Biochemist: Our target is a rubrerythrin diiron-binding domain-containing protein from Desulfallaceae, and its site poses a mixed problem. The surface is mostly helical, with greasy side chains set close to arginines and glutamates, so a binder must cover oil without stranding charge. No bench data enter this discussion: structures and outcomes alike are computed.
The target's sequence: MTGQLLTELDVYRIAITNEMRGASFYSSMAANSTDDKTKAIFHKLAEEEKEHHKAFQAILQKAEEITAEPLNKQTASYLKTLSENSVFPVEMNDLVARITPNQALAMGIQAEKDSILLYQELYIHTSSADVKDMLSKLLQEEKLHLVELREQYEELQS
The 91-residue minibinder we start from: MLELIKKNLGLSDELEEYYLKVFFGLKDEKEEDAEEEKRLQKEFVKKVKELVKEKTGVELKVDPDKMSFDDAMNFVFIAQILLFLAEQEEQ

The predicted pose of the binder on its target:
């Protein structure tokens, strides 16, 4: 949001994309984690990010009654691209396989901090009570994610 | 994550706007400047490929002429993972 004006639809799209990216990230980290407790944390967070994504999609569909299909297709296209590995099939797998549990947790901690800042900014710029309520819930959940990730990160450091 | 690319590249206002659109999935389906969007995509992808190679040694093998908007979103995601890991190793 560095000097651009955002519409209400842009707020929803930003949140949906952030949740999809988070779900994809945590799913990949869970699949590649060898530490059972860390793996379980990432799997739980991936499922929670998927639930957030569905909640924002429902809000977006109501807001887009005039243009709903184009925005939904954009979301579906993003998920399709991730699943097809059309651009980066080999390099991504090799990279993810080399990530240690500590590195994955550090990445997760930074991602949750970024999400908290993002959702706080979106909260300020939306006038919709429904969106504010959802962002408030997401902020609370992202803070809990941050605490859980930090606790596990510290546990592995000792 | 957003700042990893911004702080390491001197992006023009046009390129920064393009980057934010890709990072947040803000595809403009009614684009009047499709040729300009492709020009920005080419320039952005080139800059990021060079940065990733400089910081990580990894050469991302992508053809910006064949990338959809969704491919660009994936490219940014992967580049940010690589750049974050490189920063962790420097510490």
């Amino acid at each position: 949001m560095t000097g651009q004006l955002l519409t209400e639809l842009d707020v929803y799209r930003i949140a949906i994309t952030n949740e999809m990216r988070g779900a994809s990230f945590y799913s990949s980290m869970a699949a590649n984690s060898t530490d059972d407790k860390t793996k379980a944390i990432f799997h739980k967070l991936a499922e929670e990010e998927k639930e957030h994504h569905k909640a924002f999609q429902a809000i977006l569909q109501k807001a887009e009654e005039i243009t709903a299909e184009p925005l939904n297709k954009q979301t579906a296209s993003y998920l399709k691209t991730l699943s097809e590995n059309s651009v980066f099939p080999v390099e991504m797998n090799d990279l993810v396989a080399r990530i240690t549990p500590n590195q994955a947790l550090a990445m997760g901690i930074q991602a949750e901090k970024d999400s908290i800042l993002l959702y706080q900014e979106l909260y300020i710029h939306t006038s919709s009570a429904d969106v504010k309520d959802m962002l408030s819930k997401l902020l609370q959940e992202e803070k809990l994610h941050l605490v859980e990730l930090r606790e596990q990160y510290e546990e592995l450091q000792s | 994550m957003l700042e990893l690319i911004k702080k390491n590249l001197g992006l023009s206002d046009e390129l920064e706007e393009y980057y934010l659109k890709v990072f947040f999935g803000l595809k403009d389906e009614k684009e009047e400047d499709a040729e300009e969007e492709k020009r920005l995509q080419k320039e952005f992808v080139k800059k990021v490929k060079e940065l990733v190679k400089e910081k990580t040694g990894v050469e991302l093998k992508v053809d910006p002429d064949k990338m959809s908007f969704d491919d660009a979103m994936n490219f940014v995601f992967i580049a940010q993972i690589l750049l974050f890991l490189a920063e962790q190793e420097e510490q």

Structural biologist: In the starting model, much of the contact comes from the binder's helix 4. Its F77, I78, I81 and F84 lie against target residues such as F25, M92 and M107. On helix 2, the binder's F23 and F24 cover a second patch around the target's R21 and I14.

Biochemist: The first mutant carries L60I in a loop, plus L82A and L85V on helix 4. Statement: these replacements would impair recognition of the target. True?

Structural biologist: Not true; recognition is predicted to improve, and all three join the baseline. L82 packed on the target's L95, whereas A82 only grazes L95 and M92. V85 keeps L95 and I99 but gives up Q103 and M107. L60 had no steady contact; I60 just reaches E91. Elsewhere, V58 gains M92 and N74 gains Y78, while G25 loses a backbone hydrogen bond to Q74 and D70 its packing on S77. The smaller side chains may fit better, but these contacts don't really explain the gain.

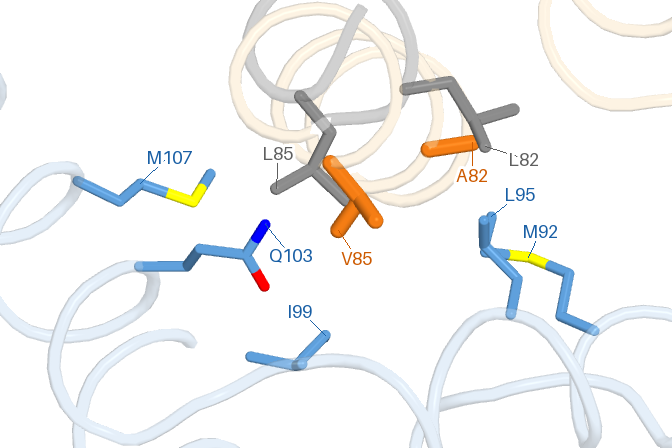
L82A and L85V, with old side chains gray, new ones orange and the target's M92, L95, I99, Q103 and M107 blue. Only one of the repeated predictions is pictured each time, with dashes for its possible hydrogen bonds; some don't hold up in repeat predictions, and the text doesn't count them.

Biochemist: Next come G25Q and E59N, both in loops, and I78R on helix 4. What do they do to binding?

Structural biologist: They are predicted to impair it severely, so the baseline stands. The model can't place this mutant reliably, which leaves no new contacts to read. In the baseline, G25 brushes the target's T17, E59 brushes E91, and I78 packs on P89 and M92. Arginine's charge probably suits that greasy patch poorly, though the three replacements can't be separated.

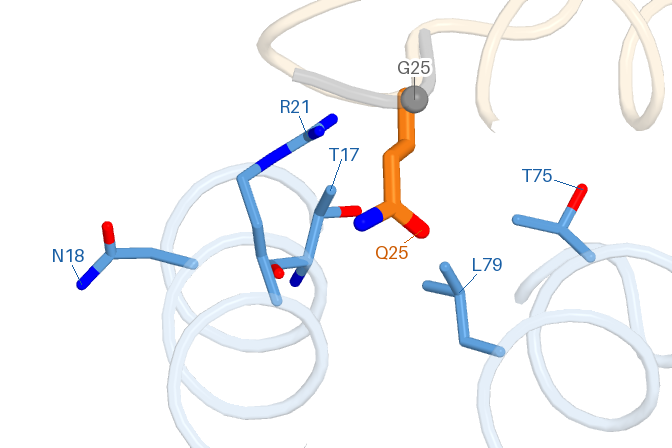
G25Q, laid onto the earlier design's pose, near the target's T17, N18, R21, T75 and L79.

Biochemist: Now I81G and F84Y, both on helix 4. How do they alter the interaction?

Structural biologist: It is predicted to be greatly diminished, and neither is kept. I81 packs on the target's F88 and M107, and F84 on A106 and M107; the mutant has no trustworthy placement to compare. Glycine has no side chain to stand in for isoleucine, which probably costs packing, but F84Y may share the blame.

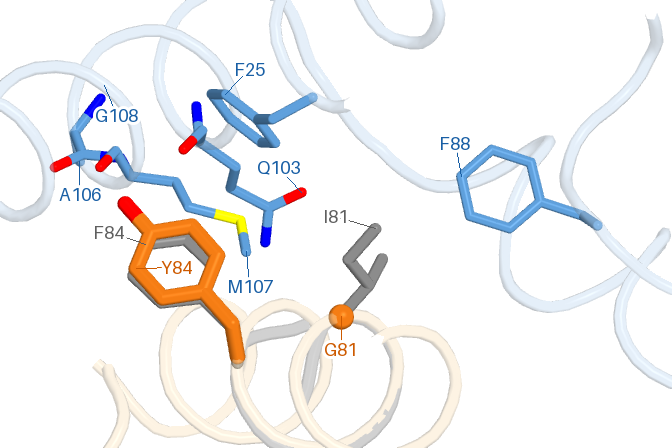
I81G and F84Y, laid onto the earlier design's pose, near the target's F25, F88, Q103, A106, M107 and G108.

Biochemist: Evaluate L26R and E59Q in loops with F77E on helix 4: better binder, worse, or equivalent?

Structural biologist: Worse, by a wide predicted margin; the baseline is unchanged. L26 packs on the target's I14, E59 only skims E91, and F77 sits against R21, S24, F25 and V87. Again the modelled pose is too uncertain to show what replaces them. Glutamate might welcome R21, but it gives up the aromatic surface facing F25, a plausible cost. L26R and E59Q remain possible contributors.

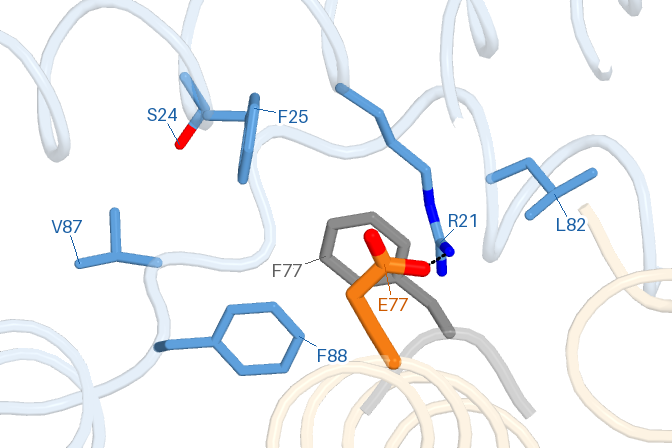
F77E near the target's R21, S24, F25, L82, V87 and F88.

Biochemist: L20Y on helix 2 and G25D in the loop after it. True or false: this mutant binds less tightly than the baseline does?

Structural biologist: True, far less tightly by prediction, and it is dropped. Yet L20 only touches the edge of the target's M1, and G25 that of T17, so lost contacts don't explain the size of the fall. The mutant's own pose is unresolved. Perhaps the loop needs glycine's backbone freedom, which either aspartate or the earlier glutamine would restrict.

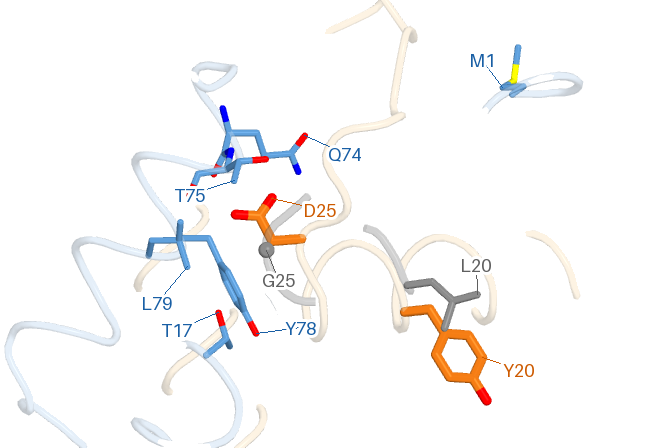
L20Y and G25D near the target's M1, T17, Q74, T75, Y78 and L79.

Biochemist: D71S and E89S, both on helix 4. Does this mutant bind less well than the baseline?

Structural biologist: Yes, much less well, as predicted, so the baseline holds. D71 has no steady target contact, while E89 forms a salt bridge with the target's R98. Serine carries no charge to answer that arginine, a likely loss, although D71S isn't ruled out and the model gives no dependable view of the mutant.

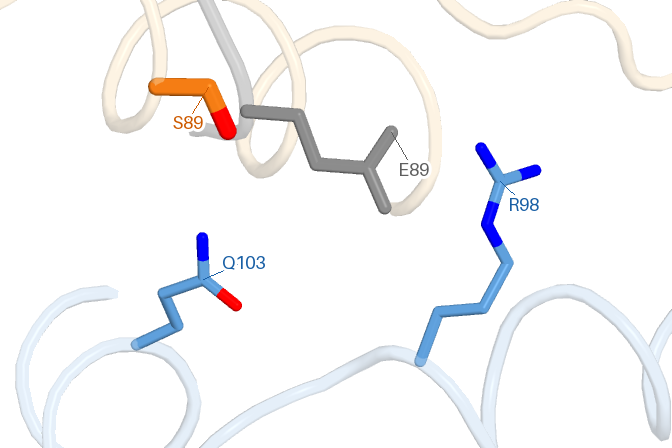
E89S near the target's R98 and Q103.

Biochemist: M1I in the first loop, T56S on helix 3 and D70L on helix 4. Statement: they would impair recognition. True?

Structural biologist: True, recognition is predicted to be impaired, plainly rather than drastically; none is kept. The binder's M1 made a backbone hydrogen bond to the target's D114, which I1 merely grazes. S56 trades packing on L95 for a backbone hydrogen bond to R98. L70 keeps Y78 but loses Q74, and V58 loses M92. Against that, G25 and M73 gain backbone hydrogen bonds to T75 and R21, and F77 reaches F88. Why the losses outweigh the gains isn't clear from the contacts.

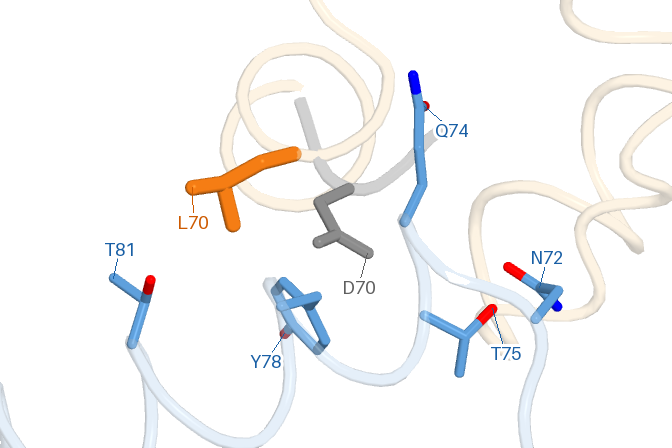
D70L near the target's N72, Q74, T75, Y78 and T81.

Biochemist: K27P in a loop and I78W on helix 4. What do they do to binding?

Structural biologist: They are predicted to enhance it, and both enter the baseline. K27 had no steady contact; P27 packs on the target's Q74. W78 keeps isoleucine's packing on P89 and M92, adds F88, and its side chain hydrogen-bonds to the backbone of V87. Tryptophan is large, aromatic and able to hydrogen-bond, which probably suits this mixed patch, though K27P may also help.

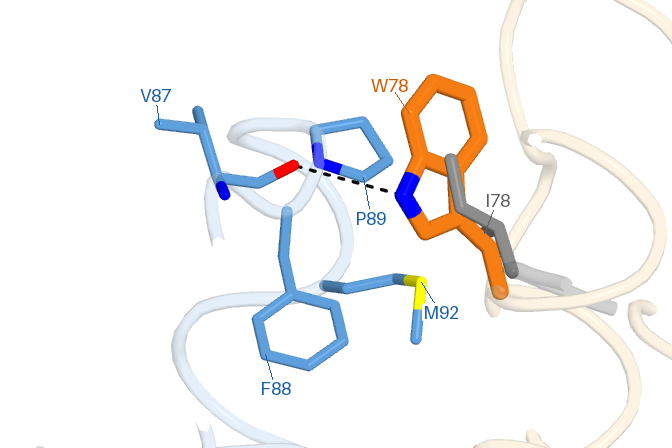
I78W near the target's V87, F88, P89 and M92.

Biochemist: I60S in the loop, with A82V on helix 4. How is the interaction altered?

Structural biologist: It is predicted to be greatly diminished, so I60 and A82 stay. In the current baseline I60 packs on the target's M92, and A82 lightly touches M92 and L95. No reliable pose shows what the new residues do. Serine is small and polar, probably a poor partner for M92, but A82V could matter too.

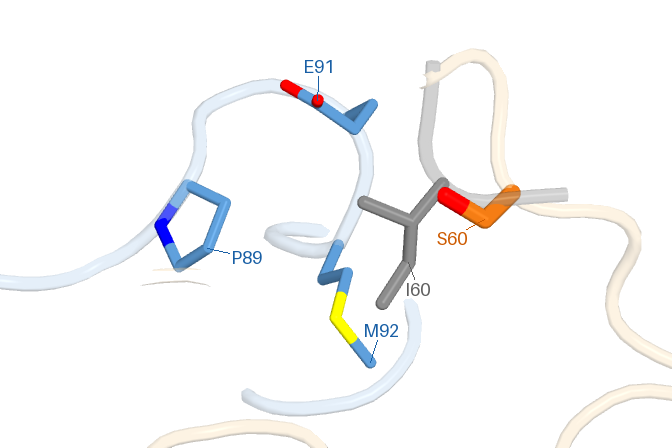
I60S near the target's P89, E91 and M92.

Biochemist: Evaluate P27Y in the loop with F77E and W78M on helix 4: better, worse or equivalent?

Structural biologist: Worse, again by a large predicted margin, and the baseline stays put. P27 packs on the target's Q74, F77 on S24, F25 and F88, and W78 on F88, P89 and M92, with its hydrogen bond to V87's backbone. The mutant can't be placed with confidence. Removing two neighboring aromatics probably uncovers much of this patch; P27Y's share is unknown.

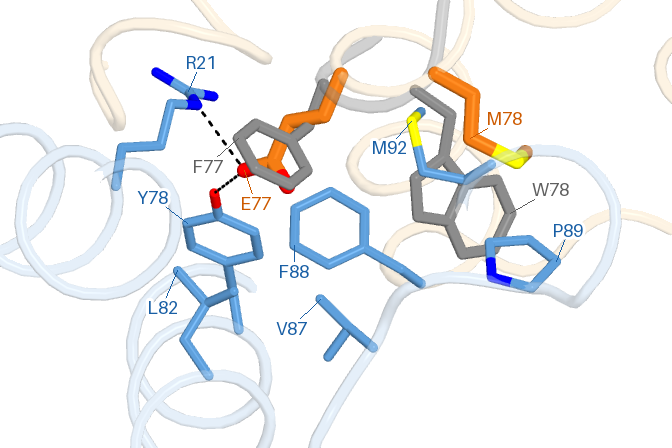
F77E and W78M near the target's R21, Y78, L82, V87, F88, P89 and M92.

Biochemist: F23Y and F24L, side by side on helix 2. True or false: the mutant binds less tightly than the baseline?

Structural biologist: False; it is predicted to bind more tightly, and both replacements are carried forward. Y23 keeps the packing on the target's R21 and the backbone hydrogen bond to it. L24 still packs on the target's M1, I14 and L118 but loses the backbone hydrogen bond to T17. Elsewhere, the binder's M1 now packs on Q110 and M73 on T17. Those modest gains may help, but they don't settle the reason.

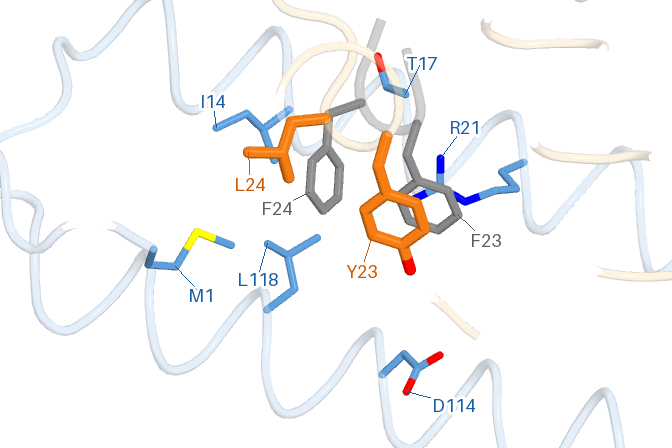
F23Y and F24L near the target's M1, I14, T17, R21, D114 and L118.

Biochemist: F69S and D70A, both on helix 4. Does this mutant bind less well than the baseline?

Structural biologist: Yes, far less well by prediction, and it is set aside. Oddly, S69 hydrogen-bonds to and packs on the target's Q74, which F69 only grazed. A70 loses its light touch on Q74 but keeps those on S77 and Y78. Farther off, V58 gains L95, while the binder's M1 loses Q110, L24 loses the target's M1, and L26 loses R13. The local contacts don't explain so large a drop.

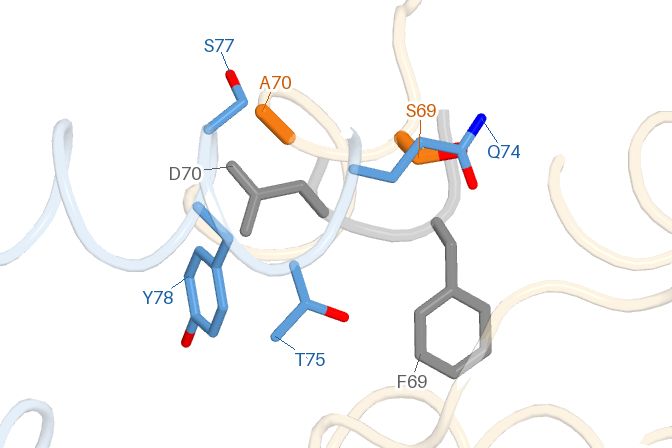
F69S and D70A near the target's Q74, T75, S77 and Y78.

Biochemist: K61D in a loop and N74F on helix 4. Statement: they would impair recognition. True?

Structural biologist: Not true; recognition is predicted to stay steady, and the baseline remains as it was. D61 keeps the backbone hydrogen bond to the target's E91 but loses lysine's packing there. F74 packs on Y78, T81 and L82, where N74 barely met Y78, and V58 gains L95. Aspartate's like charge near E91 may offset the added packing.

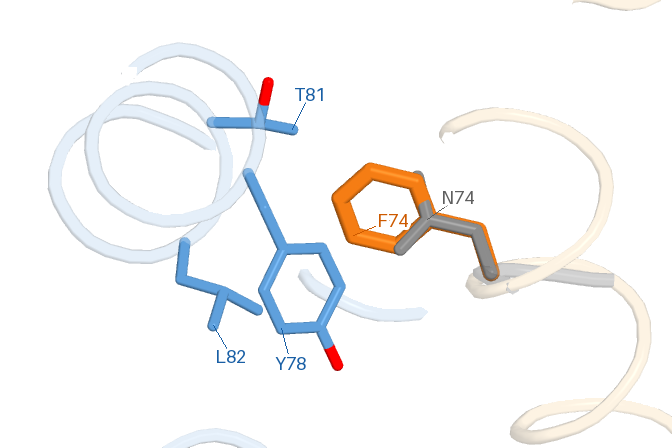
N74F near the target's Y78, T81 and L82.

Biochemist: L26V in a loop, with F69I and M73G on helix 4. What happens to binding?

Structural biologist: It is predicted to be severely impaired, so none is kept. V26 holds the target's I14 but loses R13, I69 loses its slight touch on Q74, and G73 gives up T17 for a faint contact with R21. The binder's M1 also loses Q110, L24 the target's M1, and F77 loses F88. All three replaced side chains shrink, so lost cover is the likely theme.

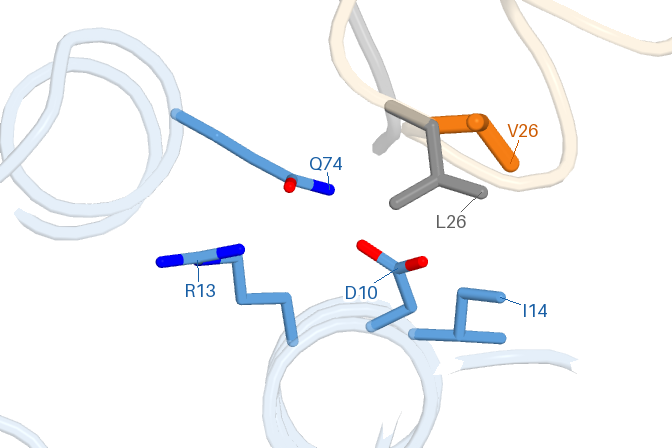
L26V near the target's D10, R13, I14 and Q74.

Biochemist: L2M on helix 1, I60D in a loop and F77L on helix 4. How do they alter the interaction?

Structural biologist: It is predicted to be greatly diminished, and the baseline stands. L77 keeps the target's R21 but loses S24, F25 and F88. D60 gives up M92 and sits close to E91, where like charges probably repel. M2 loses a faint touch on D114. Elsewhere, L24 loses the target's M1, K61 its backbone hydrogen bond to E91, and W78 its hydrogen bond to V87's backbone.

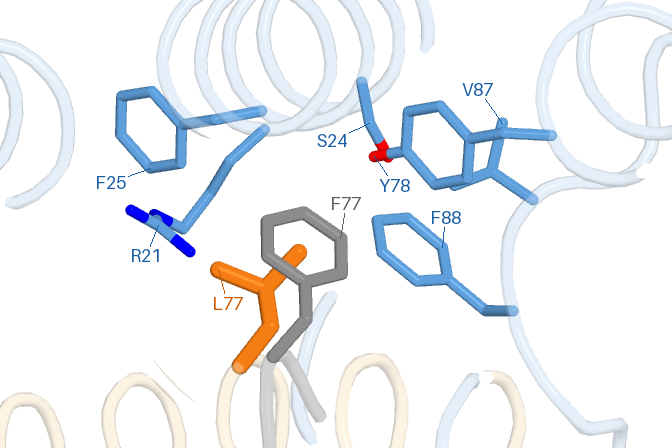
F77L near the target's R21, S24, F25, Y78, V87 and F88.

Biochemist: Evaluate L26F and E59L in loops with F69L on helix 4: better, worse or equivalent?

Structural biologist: Worse, and far worse by prediction; it is not kept. The whole modelled pose shifts. F26 keeps the target's I14 but loses R13, L59 still only grazes E91, and L69 lightly meets Q74 and S77. The binder's M1 swaps Q110 for F25, P27 gains L6 and D10, and Y23 loses both its contacts with R21. Phenylalanine's extra bulk at 26 may disturb the fit, but the other two replacements could be involved.

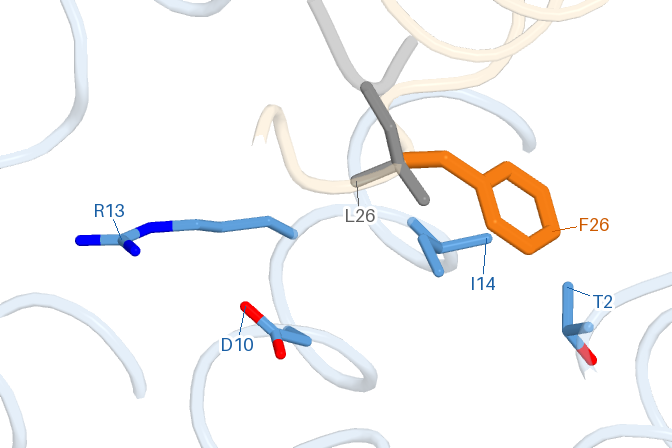
L26F near the target's T2, D10, R13 and I14.

Biochemist: That was the last mutant. Which design is best?

Structural biologist: The baseline completed by F23Y and F24L, predicted to be far better than the start.
The final sequence: MLELIKKNLGLSDELEEYYLKVYLGLPDEKEEDAEEEKRLQKEFVKKVKELVKEKTGVEIKVDPDKMSFDDAMNFVFWAQIALFVAEQEEQ

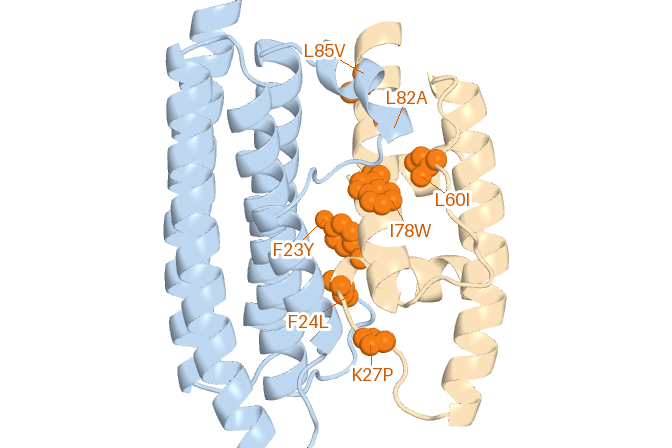
The whole final complex, target pale blue and binder pale orange, with the side chains that differ from the start as orange spheres.

Biochemist: So what does this target want from a binder?

Structural biologist: The predictions favor a greasy, aromatic helix 4. Position 77 wants phenylalanine against the target's F25 and F88; glutamate and leucine both appear only in losing mutants. Position 78 favors tryptophan over isoleucine, with arginine and methionine in mutants that fail. I81 and F84 are best left alone, while 82 and 85 seem to accept small residues, alanine and valine.

In the loops, position 26 favors leucine: arginine, valine and phenylalanine all sit in losing mutants. Position 60 favors isoleucine near M92, not serine or aspartate, and G25 is best kept. On helix 2, Y23 and L24 serve R21 and the greasy patch around I14. E89 is worth keeping opposite R98. F69 also looks worth keeping, though its contacts don't say why.

What to avoid, then, is charge or lost bulk on the greasy patches, and acid beside E91 unless something compensates. Every mutant combined replacements, so these are leanings for single positions, not proofs.